# Editing a nanobody against a BYS1 domain protein

The target was a BYS1 domain protein from the leotiomyceta fungi, possibly one domain of a longer chain.

Target sequence: MRFFLQTLVALATSVSATGIAVILNNSPRPIYVWSVGASIGPRRDIKAGGIYWEEMRRDDMTGGVAIKVTKSADGLYSGAPQQVFAYNLDGATVWYDLSTVFGEPFAGYRLEVVGDHGGTILWPNGTHPGGSQVKTAPSEGNVFFSIDPRA

Starting nanobody: DVQLVESGGGLVQPGGSLRLSCAASGFTISDNDMGWFRQAPGKEREFIGAIKAKDGRTFYAVSEKGRFTISRDNSKNTLYLQMNSLRPEDTAVYYCAAEIDDDDDYINDWYWGQGTLVTVSS

The predicted pose of the binder on its target:
Amino acid sequence: MRFFLQTLVALATSVSATGIAVILNNSPRPIYVWSVGASIGPRRDIKAGGIYWEEMRRDDMTGGVAIKVTKSADGLYSGAPQQVFAYNLDGATVWYDLSTVFGEPFAGYRLEVVGDHGGTILWPNGTHPGGSQVKTAPSEGNVFFSIDPRA
Amino acid sequence: DVQLVESGGGLVQPGGSLRLSCAASGFTISDNDMGWFRQAPGKEREFIGAIKAKDGRTFYAVSEKGRFTISRDNSKNTLYLQMNSLRPEDTAVYYCAAEIDDDDDYINDWYWGQGTLVTVSS
Repeated sequence: MRFFLQTLVALATSVSATGIAVILNNSPRPIYVWSVGASIGPRRDIKAGGIYWEEMRRDDMTGGVAIKVTKSADGLYSGAPQQVFAYNLDGATVWYDLSTVFGEPFAGYRLEVVGDHGGTILWPNGTHPGGSQVKTAPSEGNVFFSIDPRA
Repeated sequence: DVQLVESGGGLVQPGGSLRLSCAASGFTISDNDMGWFRQAPGKEREFIGAIKAKDGRTFYAVSEKGRFTISRDNSKNTLYLQMNSLRPEDTAVYYCAAEIDDDDDYINDWYWGQGTLVTVSS
């Protein structure tokens, strides 16, 4: 056991402690999701009531990852409004935020990001509420983004 | 046909324990991410936790208390939720779900069971 700690420990141990980024689609419609770092990941179609998740990662080129969400299947490439759920691993801390590009696709929804033992981002009307939307949490915890229609 | 059947719900006293089962058919649980959710009357569906197909790692929305544990038995194609130290606020319908990749290029379908009712009351 004690001798095991002498190898490339910094690389292996830090990776094993990283949490999950989760998107809960509680909307009545499908959403379309891309995980974007230096390259654009494959599109994932998340049905109403569905979940997207990924192990959080540090991108070697961009540092952070932007998970881009649209309401149309070709939305990333067609210039459709995008909800952007971004995170950046920085050692024991993950930084996360919400933003939009080309409009606010979930206007009228309640949007919430909760990091385990961390800060909460709340867009109660699905539109940018003003001020900084950046929060932090321990990187070993999970970060949950919920898309909920208002009652 | 994909099917998820939850069982093991019922009435339990506060402080008690309950193990829920989710019998899967039409797919192999070790190849697909799975999770547990619950919905109390008049409330939104709440994520409890999940198990990754790739490495069996579990993660929990409420894991701080250590009360709930997800496990699976691949030989029985069954997912479990062990719930300990139950409280009245745990009263809900509990759902099993699986993310199943179908043959469409970009579509991942989540399949839901019918749910099993857990009531925590003295």

The site combined hydrophobic strand residues of the target (I20, I46, I51, Y52, W53, F144) with charged ones (R43, R44, D45, K47, E55). Below, target residues are always labelled as such, and all others belong to the binder. Numbering is sequential along each chain and follows no antibody scheme.

Every structure was computed, and every outcome came from a structure prediction model's assessment of the interface, not from measurement. Each mutant was built from and compared with the best design so far, called the template.

## D to T at position 31, W to E at position 110

D31 in CDR1 had no steady partner, while W110 in CDR3 lay against target I51 and W53. The mutant ranked worse and could not be placed confidently. Putting a charge on that hydrophobic patch was the likelier cause, though neither edit was tested alone.

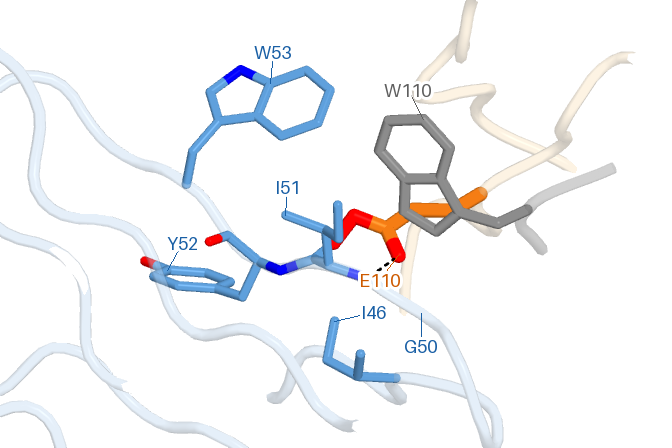
W to E at position 110, with the old side chain gray, the new orange, and target residues, including I51 and W53, blue. In every panel, a dashed line is a polar contact in that particular model; the text goes by what most predictions agree on, which may be fewer bonds.

## K to L at position 52

K52 in CDR2 rested on target W53. This mutant was a better predicted binder and became the template. L52 kept the contact, probably covering the ring without the cost of burying a charge. Among other changes, K54 gained a salt bridge to target E55, and F59 reached target F144.

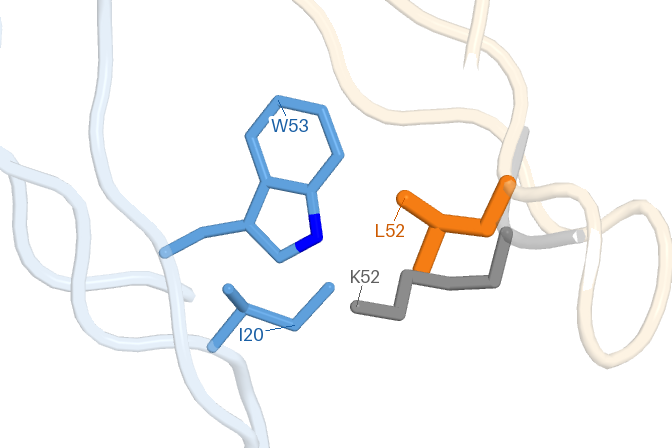
K to L at position 52, beside target I20 and W53.

## L to Y at position 52, D to W at position 109

L52 touched target W53, and D109 in CDR3 formed a salt bridge with target K47. The mutant came out far behind in the prediction, with no reliable pose. Added bulk or the lost charge pair could have been responsible.

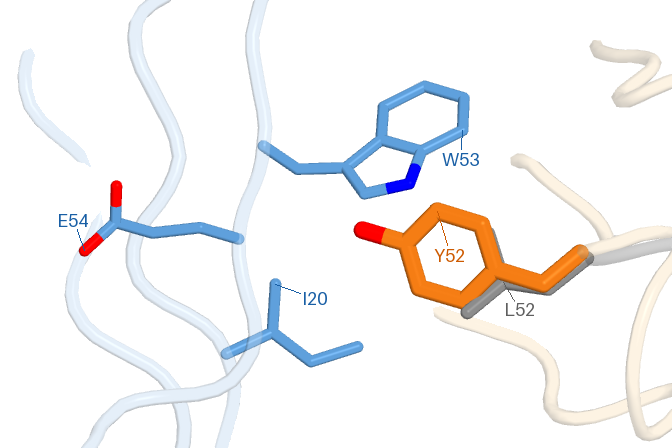
L to Y at position 52, overlaid on the template's pose near target I20, W53 and E54.

## R to T at position 57, F to M at position 59

In CDR2, R57 touched target I20 and paired with target E55, while F59 covered target I20, V22, W53 and F144. The mutant was a far poorer predicted binder, and its placement was uncertain. Losing the salt bridge, the ring or both plausibly explained this.

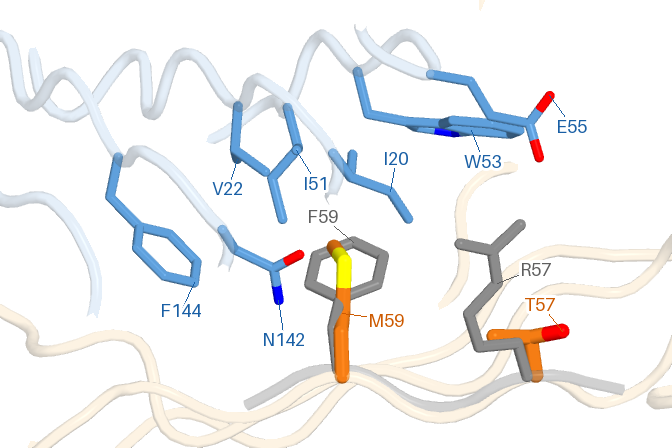
R to T at position 57 and F to M at position 59, near target I20, W53 and E55.

## F to V at position 59, D to Y at position 105, I to N at position 107

F59 covered its hydrophobic patch, D105 made a backbone hydrogen bond with target R44, and I107 grazed target D45. The mutant underperformed in silico. In a shifted pose, V59 retained only target I20, and the other new residues made little contact. Valine was probably too small for the patch, although that edit was not isolated.

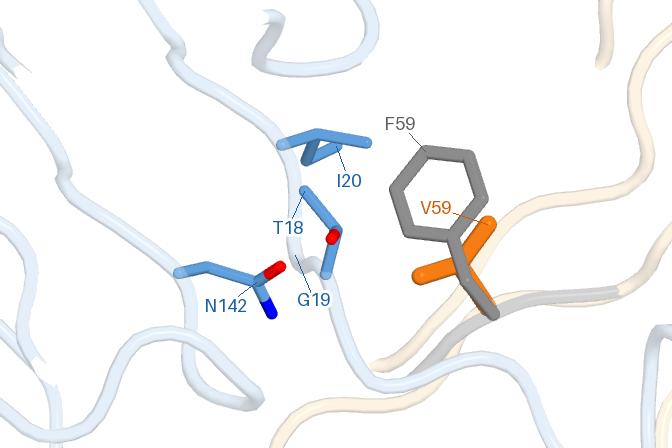
F to V at position 59, with the template overlaid on the new pose near target T18, G19 and I20.

## L to Q at position 52

L52 lay against target W53. With glutamine there, the mutant ranked far worse and had no dependable pose. Since the two side chains are similar in size, the polar amide seemed a poor partner for this surface.

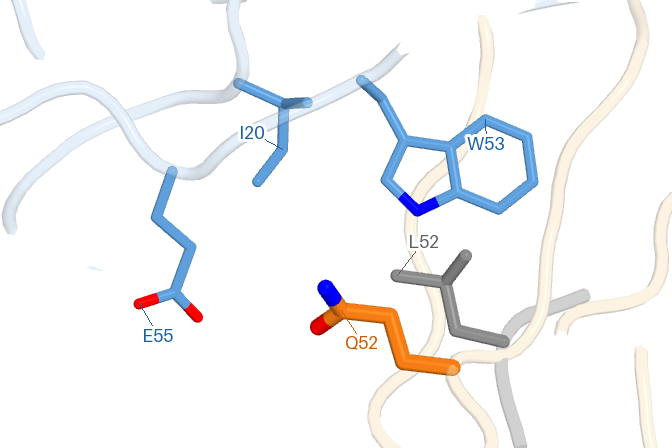
L to Q at position 52, beside target I20, W53 and E55.

## E to Y at position 99, Y to L at position 106, N to I at position 108

In CDR3, E99 grazed target W53. Y106 and N108 touched target R43 and I46 respectively, and both bonded backbone to backbone with target D45. The mutant ranked about level and was not kept. L106 had no steady partner, while I108 met target R44 and Y99 brushed it. New packing may have offset the lost hydrogen bonds.

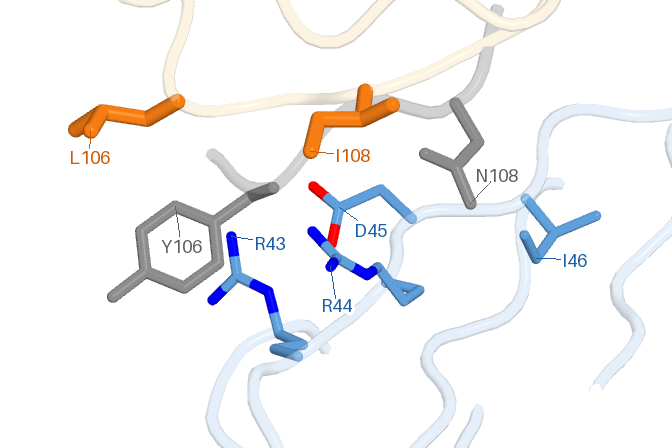
Y to L at position 106 and N to I at position 108, along target R43 to I46.

## D to N at position 105, Y to F at position 106

D105 bonded with target R44, and Y106 contacted target R43 and D45. Predicted binding was essentially unchanged, so the template stayed. N105 lost steady contact and F106 leaned on target R44, suggesting that the original hydrogen bonds were dispensable.

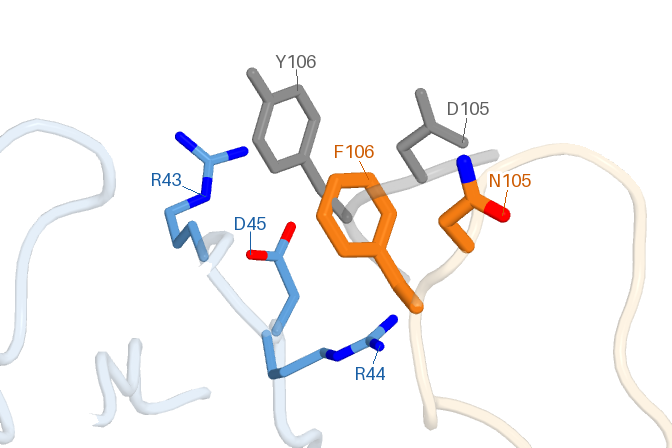
D to N at position 105 and Y to F at position 106, along target R43 to D45.

## W to V at position 110

W110 spanned target I51 and W53. The mutant was predicted to bind worse. V110 only brushed target K47, and neighbouring N108 lost its backbone bond to target D45. A small hydrophobic side chain apparently could not reach the surface the ring had covered.

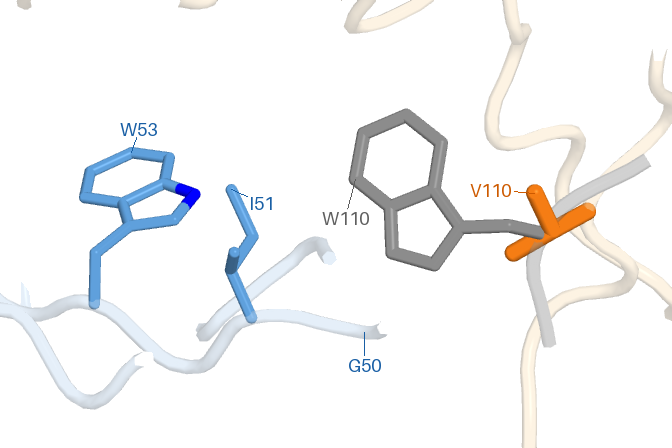
W to V at position 110, near target I51 and W53.

## R to M at position 57

R57 lay on target I20 and formed a salt bridge with target E55. The mutant greatly underperformed in silico and could not be positioned reliably. Methionine is long but neutral, so the positive charge probably mattered.

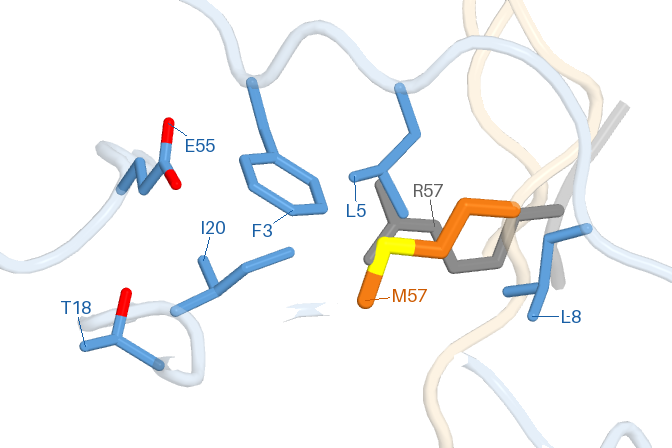
R to M at position 57, near target T18, I20 and E55.

## L to I at position 52, I to T at position 107, N to S at position 108

L52 touched target W53, I107 grazed target D45, and N108 engaged target D45 and I46. The mutant came out roughly even in the prediction and was set aside. I52 contacted target I20 and W53, T107 met target D45, and S108 made only glancing contacts. Isoleucine appeared to supply much the same nonpolar surface as leucine.

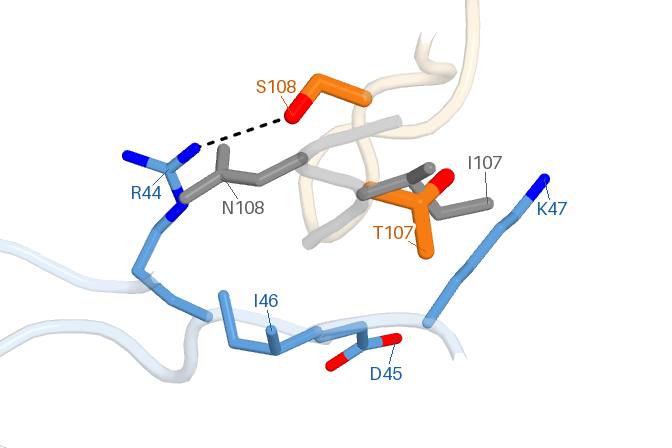
I to T at position 107 and N to S at position 108, along target R44 to K47.

## D to N at position 55, W to F at position 110

D55 in CDR2 sat near the like charge of target E55, and W110 covered target I51 and W53. The mutant outperformed the template in silico and replaced it. N55 hydrogen-bonded to target E55, which L52 now also touched, and F110 kept both hydrophobic partners. Relief of repulsion was a plausible reason, but the edits were not separated.

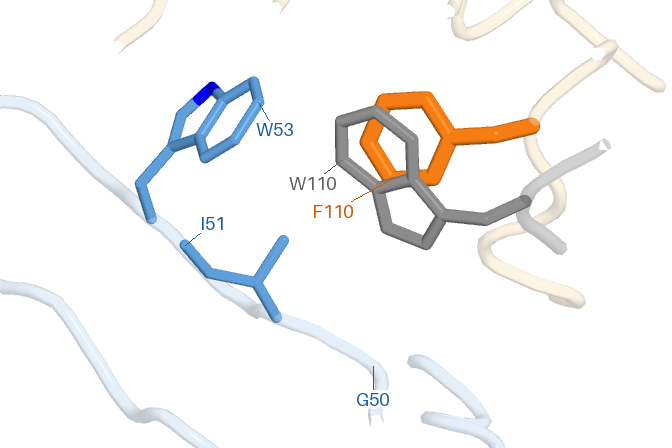
W to F at position 110, near target I51 and W53.

## L to V at position 52, F to Y at position 59, N to S at position 108

L52 touched target W53 and E55, F59 covered target I20, V22 and W53, and N108 engaged target D45 and I46. The mutant ranked far worse, with no trustworthy pose. S108 had been tolerated earlier, so suspicion fell on the shorter valine or the added tyrosine hydroxyl.

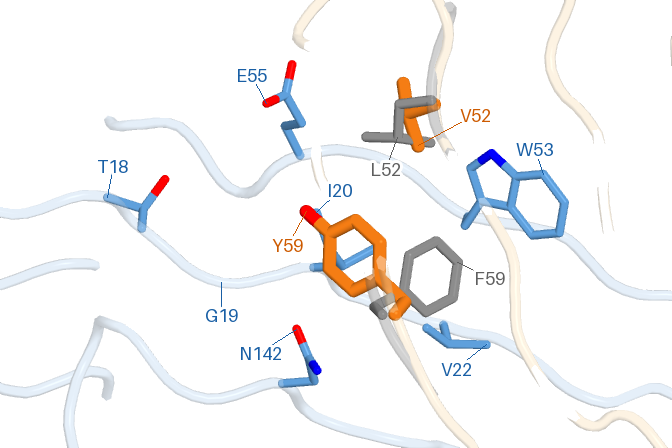
L to V at position 52 and F to Y at position 59, overlaid on the template's pose near target I20, W53 and E55.

## D to I at position 33, L to F at position 52

D33 in CDR1 hydrogen-bonded to target W53, and L52 touched target W53 and E55. The mutant was a poorer predicted binder. The pose shifted, with I33 still on target W53 and F52 spread over target I20, W53, E54 and E55. Wider contact perhaps failed to repay the loss of the hydrogen bond and of K54's salt bridge.

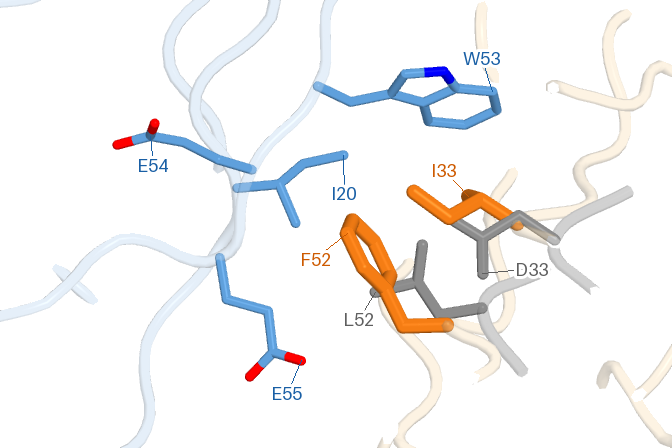
D to I at position 33 and L to F at position 52, near target I20, W53 and E55.

## L to S at position 52, D to G at position 101, I to T at position 107

L52 rested on target W53 and E55, D101 had no steady partner, and I107 touched target D45. The mutant was predicted to bind far worse. In an altered pose, S52 merely brushed target E55, while G101 and T107 made little or no contact. Lost nonpolar bulk at position 52 was a likely cause, though glycine may also have loosened CDR3.

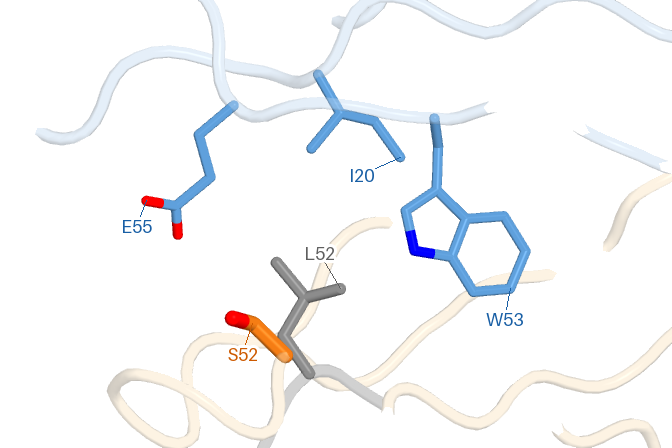
L to S at position 52, near target I20, W53 and E55.

## R to K at position 57, E to A at position 99, N to F at position 108

R57 bonded to target E55 and the backbone of target T18, E99 grazed target W53, and N108 engaged target D45 and I46. The mutant came out far ahead in the prediction and became the template.

K57 preserved the salt bridge, and A99 had no steady partner. F108 kept the backbone bond while nestling against target R44, I46, I51 and Y52. The pose shifted, bringing F37 onto target W53 and taking L52 off it. The new ring's broad packing was an attractive explanation, but no edit was isolated.

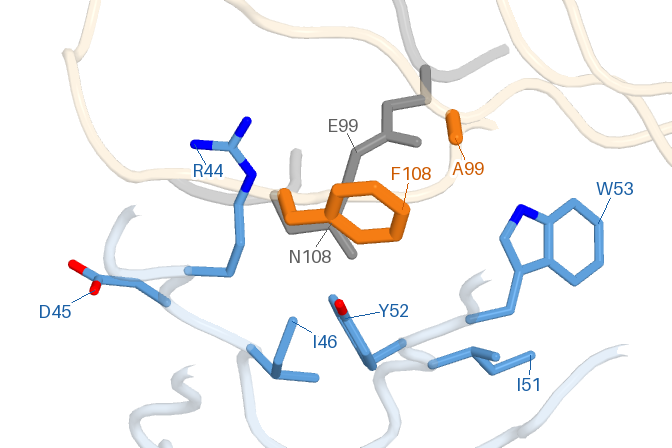
E to A at position 99 and N to F at position 108, near target R44, I46, I51, Y52 and W53.

## The final design and what the target wanted

That mutant was the best overall, ranking far better than the start, with a confidently predicted interface. It carried the new residues L52, N55, K57, A99, F108 and F110.

Final nanobody: DVQLVESGGGLVQPGGSLRLSCAASGFTISDNDMGWFRQAPGKEREFIGAILAKNGKTFYAVSEKGRFTISRDNSKNTLYLQMNSLRPEDTAVYYCAAAIDDDDDYIFDFYWGQGTLVTVSS

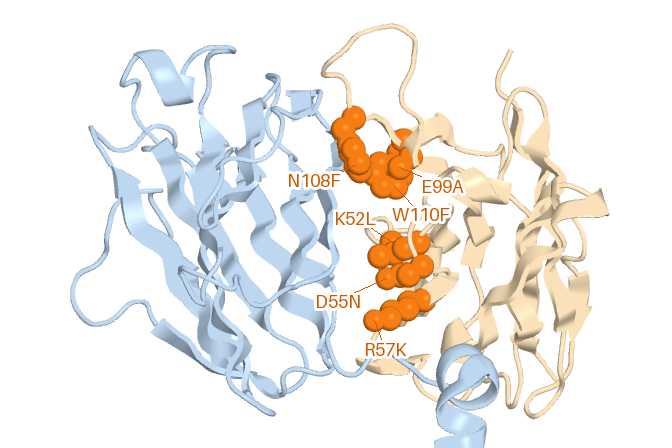
The final complex, with the target pale blue, the binder pale orange, and side chains that differ from the start as orange spheres.

The predictions favored aromatic cover for the target's hydrophobic strands: F110 on target I51 and W53, F59 on target I20, and probably F108 around target I46 and Y52. Framework F37 and F47 added to this cover. Polar partners surrounded it, with D33 bonding to target W53, D109 pairing with target K47, and the CDR3 backbone meeting target D45. Target E55 was best served by a positive residue at position 57 and, less certainly, a neutral hydrogen-bond donor at position 55. Position 52 did best with leucine or isoleucine.

The predictions disfavored glutamine at position 52, an uncharged residue at position 57 and loss of the ring at position 110. Evidence from combined edits also argued against small or aromatic residues at position 52 and against replacing D33 or F59.